Student: This site on a DUF493 domain-containing protein from Flavobacteriales mixes oily side chains with lysines and polar backbone. How can a nanobody cover the oily parts without stranding polar groups away from water?

The target is: MKKSSLKDFEKLRNDLEKYQEWPSDYIFKFIIDNNHNKKEELLSKFDLTLCRLSTKESSNKKYVSITLIKHMIGPKEVIDKYLEVSKIDGIISL

The starting nanobody is: QVQLQESGGGLVQAGGSLRLSCAASGSTSGIAAMGWYRQAPGKEREQVAGINRYGLTNYADSVKGRFTISRDNDTVYLQMNSLKPEDTAVYYCAAFVGPGGLSDDFDAYWGQGTQVTVSS

Tutor: We can follow that through edits to the binder, comparing each candidate with the parent, the best design so far. All structures and binding outcomes here are computed, not measured. Numbering is sequential along each chain, rather than by an antibody scheme.

Student: In CDR3, L102 rests against the target's I27 and I69. Does L102V compromise binding?

Tutor: No, it is predicted to match the parent, which stays. Valine only grazes the target's I27, K29 and I69, so close packing here seems dispensable.

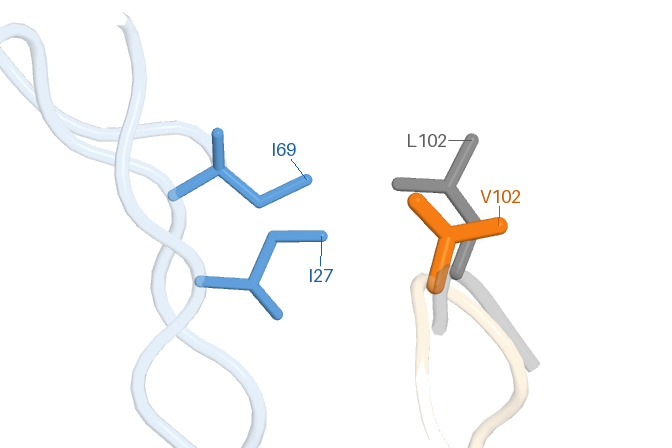
L102V near target I27 and I69, with the old side chain gray, the new one orange and target residues blue. Here and below, any dashes link polar atoms that lie close in one sampled model; the description keeps to bonds found in a majority of the models.

Student: Next to that leucine, S103 has a backbone hydrogen bond to the target's K29. Does L102F/S103Y retain less affinity?

Tutor: Yes, less is predicted, and no reliable binding arrangement emerges. Two rings may crowd this strand, but neither can be blamed alone.

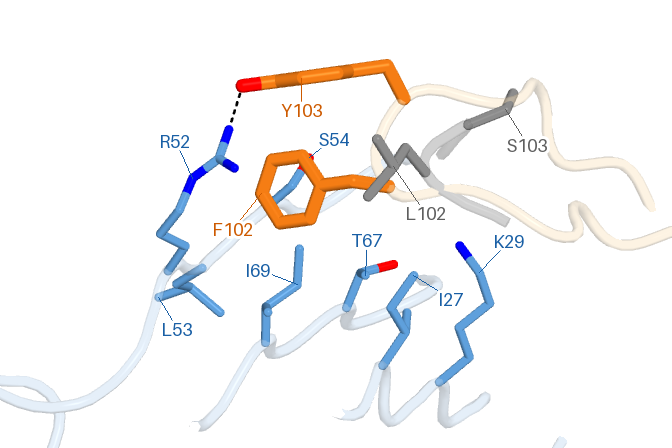
L102F/S103Y with target I27, K29, T67 and I69.

Student: In CDR2, Y54 contacts the target's L12, and L56 its F9 and Y82. Will Y54L/L56I let the binder engage more strongly?

Tutor: Yes, more strongly in the prediction, making this the parent. L54 and I56 keep those contacts, and I56 adds the target's S93. Binder N58 switches its hydrogen bond from the backbone of target I91 to that of S93, while binder Q47 bonds to I91. The pair may seat CDR2 better.

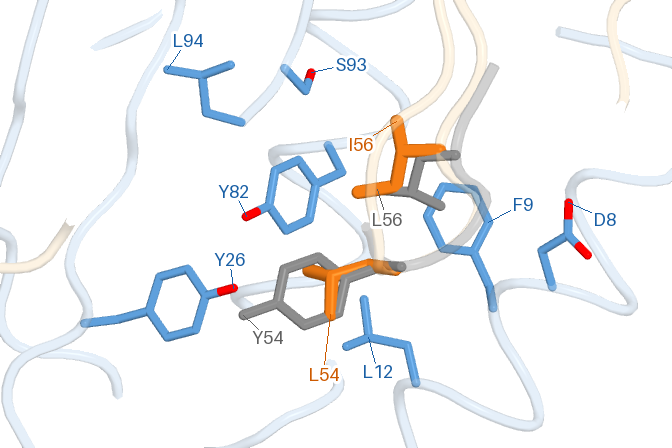
Y54L/L56I with target F9, L12, Y82 and S93.

Student: G101 in CDR3 makes a backbone hydrogen bond to the target's K29. How would G101F change engagement?

Tutor: Predicted engagement weakens greatly. The ring meets the target's I27, but the K29 bond disappears, as do binder L102's contact with target I69 and binder D104's packing on target S54. A rigid ring may pull the loop out of place.

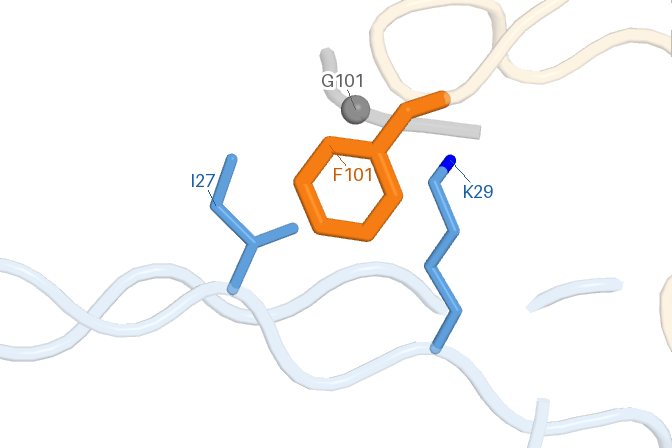
G101F beside target I27 and K29.

Student: L54 lies against the target's L12, and T57 just brushes its S86. Does L54W/T57F compromise binding?

Tutor: Yes, the model says it does. W54 contacts the target's K11 and L12, and F57 its K3 and S4. However, binder Q47 and N58 lose their bonds to the target's I91 and S93 backbone, although N58 finds one to S86. The added bulk may unseat CDR2.

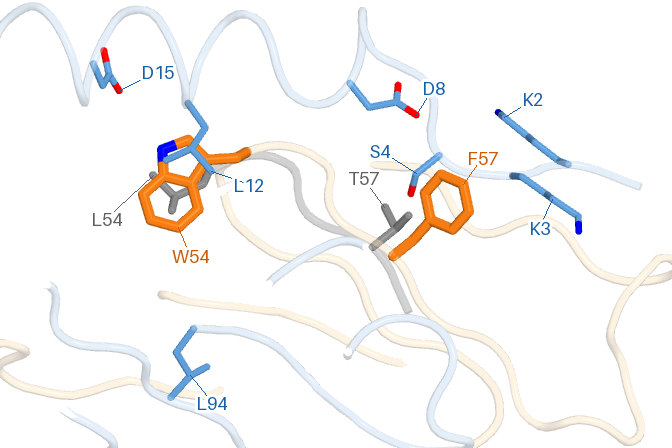
L54W/T57F with target K3, S4, L12 and D15.

Student: I56 touches the target's F9, Y82 and S93. Does the reversal, I56L, retain less affinity?

Tutor: Yes, it is expected to retain less. Leucine keeps F9 and Y82 but loses S93, and binder N58 loses its bond to that residue's backbone. These side chains are isomers, so shape matters: branching near the backbone apparently fits better.

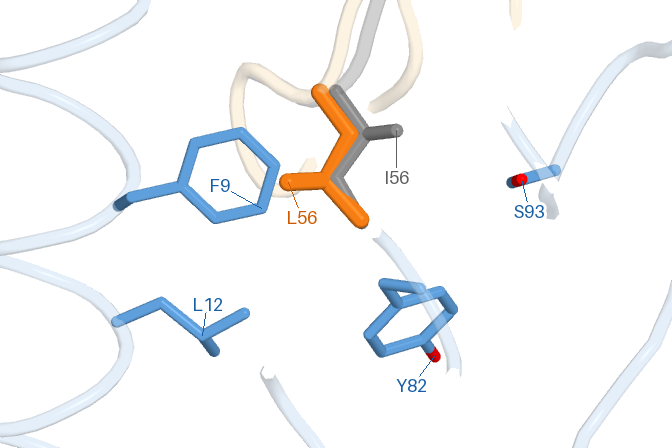
I56L among target F9, L12, Y82 and S93.

Student: A108 in CDR3 has no lasting contact with the target. Will A108I let the binder engage more strongly?

Tutor: Yes, the predicted gain is large, and this becomes the parent. I108 reaches the target's Y63, already contacted by binder Y37, F106 and W110, and binder F96 gains target L94. Isoleucine probably completes a hydrophobic cluster around the tyrosine, outweighing a few lost CDR3 contacts.

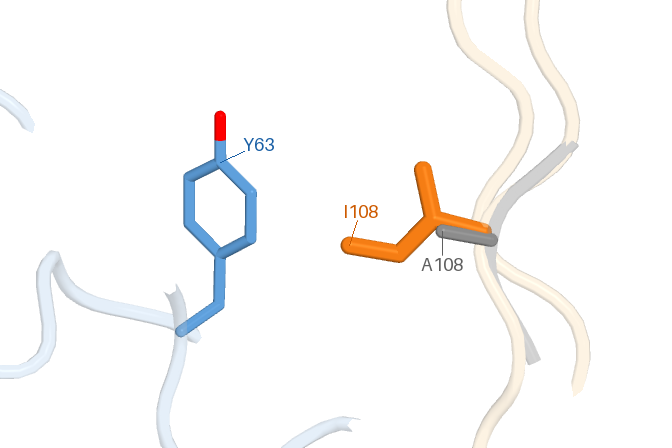
A108I next to target Y63.

Student: N58 hydrogen-bonds to the target's S86 and S93 backbone and touches I91. D104 bonds to the target's S54 and T67 and lies against K56. How would N58L/D104Y change engagement?

Tutor: It weakens sharply in the prediction, with no dependable placement of the binder. Leucine cannot make asparagine's side-chain bonds, and tyrosine replaces a small acid with a bulky ring. Either or both could be responsible.

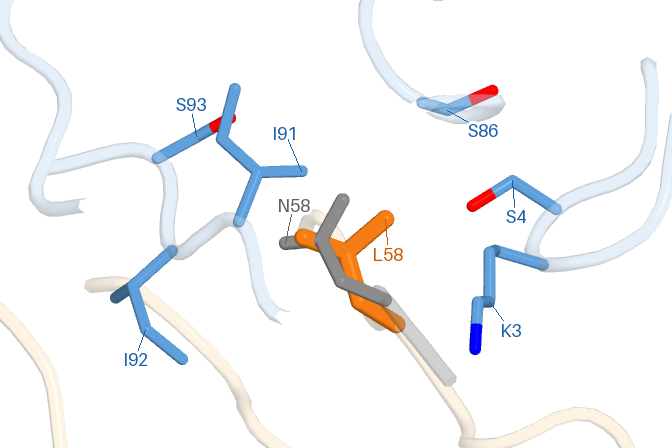
N58L with target S86, I91, I92 and S93.

Student: Back at G101, with its backbone bond to the target's K29, does G101M compromise binding?

Tutor: No, computed binding is about equal, so the parent stays. Methionine reaches the target's I27 while keeping the K29 bond. Flexibility may let it fit where phenylalanine struggles, though the two have different parents.

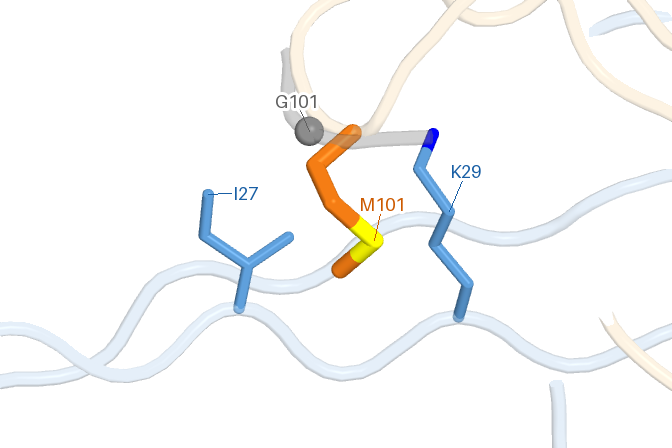
G101M beside target I27 and K29.

Student: L54 now touches the target's L12 and Y82. Does L54V retain less affinity?

Tutor: Yes, predicted affinity falls. Valine keeps L12 but loses Y82, and is probably too short to fill the space beside these helices.

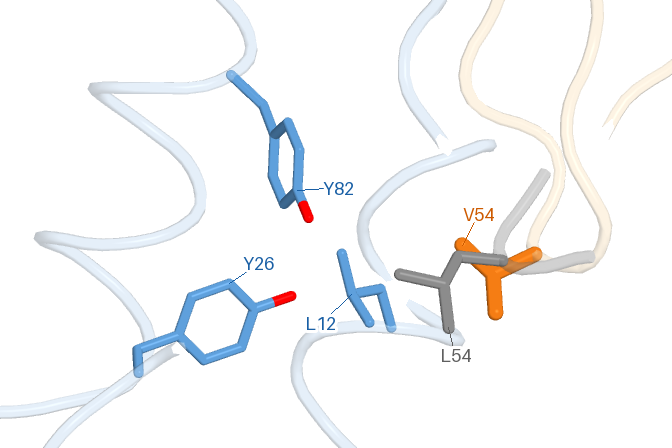
L54V with target L12, Y26 and Y82.

Student: G98 in CDR3 makes no persistent target contact, and G101 has its bond to the target's K29. Will G98P/G101R let the binder engage more strongly?

Tutor: Yes, modelled binding improves, and both edits enter the parent. R101 lies against the target's I27 and keeps the K29 bond, as methionine does. P98 still has no regular contact, but may stiffen the loop. Binder A33 and N52 engage target L94, while binder D104 loses its bond to target T67. We cannot divide the credit between the edits.

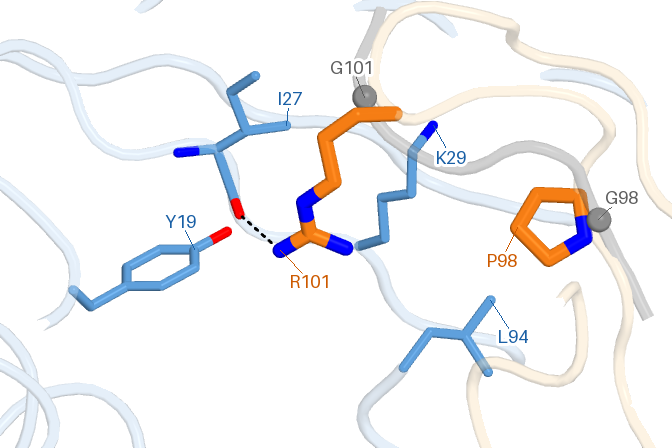
G98P/G101R with target Y19, I27, K29 and L94.

Student: G50 in CDR2 only skims the target's I92. How would G50Y change engagement?

Tutor: It is predicted to weaken it. Tyrosine packs against I92 and bonds to the target's S93 backbone, but the binder shifts. Its A33, Y37 and Q47 lose their links to target L94, Y63 and I91, respectively. The ring seems to act as a wedge.

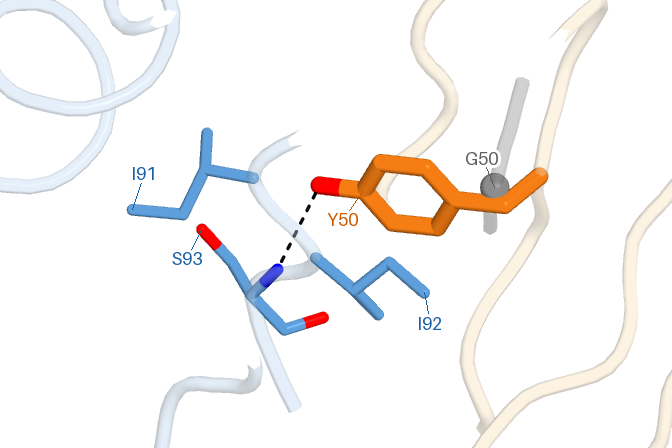
G50Y against target I91, I92 and S93.

Student: N58 bonds to the target's S86 and S93 and touches its I91 and I92. Does N58Y compromise binding?

Tutor: Yes, severely in the prediction. Tyrosine contacts the target's G90 instead, those bonds vanish, and the binder moves. A compact amide can both donate and accept hydrogen bonds close to the backbone, which a distant hydroxyl presumably cannot reproduce.

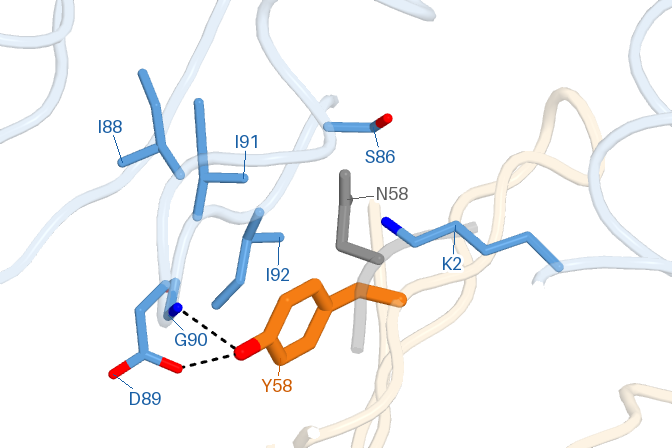
N58Y with target S86, G90, I91 and I92.

Student: In CDR3, G100 grazes the target's K29, and D105 now only brushes its K56. Does G100A/D105G retain less affinity?

Tutor: No, about the same is predicted, and the parent stays. A100 has no stable contact, G105 still brushes K56, and binder D104 stops packing against that lysine. D105's salt bridge to K56 in the starting design has already faded, so perhaps there is little to lose.

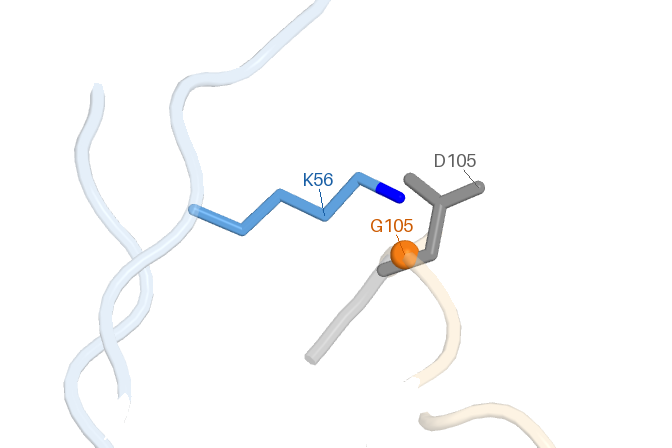
D105G near target K56.

Student: G50 skims the target's I92, while I56 now contacts its L12, Y82 and S93. Will G50V/I56L let the binder engage more strongly?

Tutor: No, less strongly according to the model. V50 packs against I92, and L56 trades S93 for the target's F9. The binder shifts and loses the same links as with G50Y. That suggests crowding at 50, but I56L is also unfavorable alone, so both may contribute.

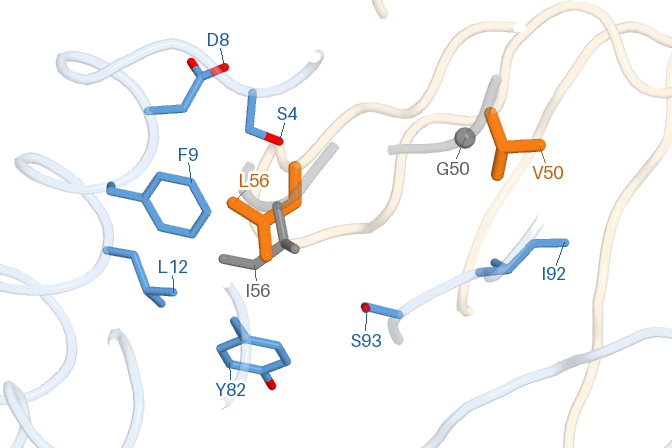
G50V/I56L with target F9, L12, Y82, I92 and S93.

Student: At the same glycine beside the target's I92, how would G50R change engagement?

Tutor: Predicted engagement drops steeply, and no convincing complex forms. Arginine probably needs room that is not there, and would bring a charge up against an oily side chain.

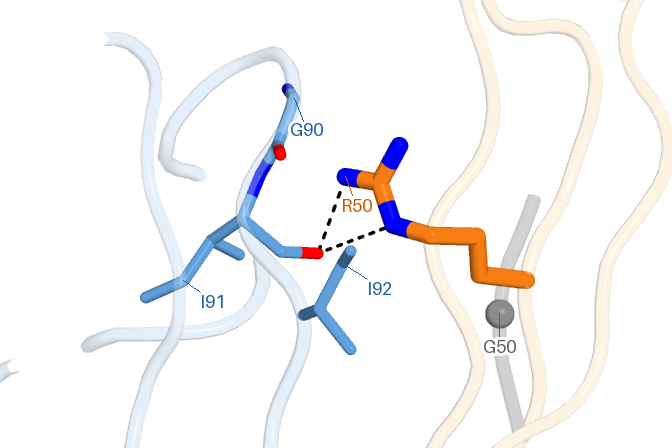
G50R with target G90, I91 and I92.

Student: L54 now sits against the target's L12 and L16. Does L54F compromise binding?

Tutor: Yes, computed binding is weaker. The ring keeps both and adds the target's D15 and Y19. Yet binder N52 loses its bond to target L94, and binder I56 and N58 lose packing on target S93 and I92. Extra helix contact apparently costs CDR2 its close fit.

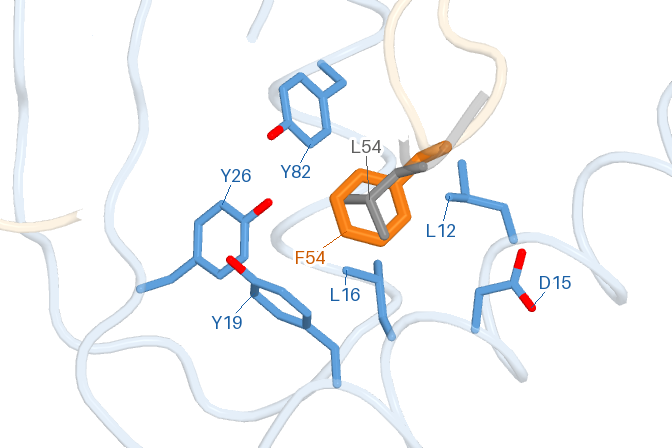
L54F with target L12, D15, L16 and Y19.

Student: Which design comes out best overall?

Tutor: The one carrying Y54L/L56I/G98P/G101R/A108I. It is predicted to bind far better than the start, with a confidently modelled interface.

Its sequence is: QVQLQESGGGLVQAGGSLRLSCAASGSTSGIAAMGWYRQAPGKEREQVAGINRLGITNYADSVKGRFTISRDNDTVYLQMNSLKPEDTAVYYCAAFVPPGRLSDDFDIYWGQGTQVTVSS

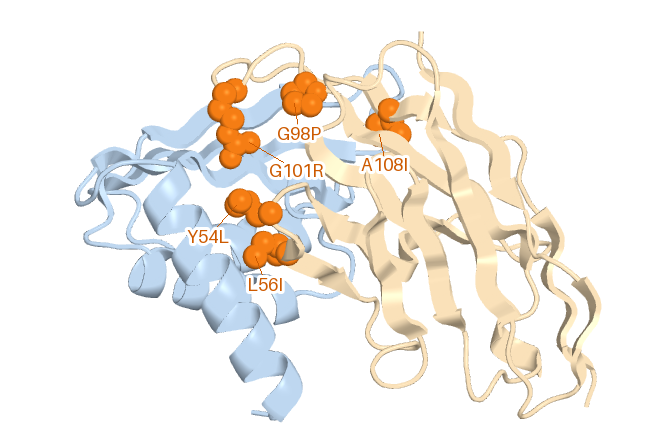
The final complex, with the target pale blue, the binder pale orange and side chains that differ from the start as orange spheres.

Student: So what does this target want from a binder?

Tutor: The predictions favor hydrophobic packing fitted around hydrogen bonds to the target's backbone. Binder Y37, F106, I108 and W110 gather around target Y63, with isoleucine at 108 the clearest single gain. Binder F96 covers target I31, I92 and L94, though it and those other aromatics are never varied.

In CDR2, they favor medium aliphatic side chains against the target's helices: leucine at 54 and isoleucine at 56. Asparagine at 58 supplies bonds to target S86 and S93, while binder Q47 and N52 hold the backbone of target I91 and L94. In CDR3, binder positions 101 and 103 bond through their backbone to target K29, and 101 accepts a flexible side chain lying along target I27. Positions 100 and 105 appear tolerant, as does 102 of a smaller residue.

They disfavor replacing glycine at 50, shortening 54, and putting rings at 54, 58 or 101, or at 102 and 103 together. On this surface, an added contact tends to be a poor trade when it displaces the hydrogen bonds around it.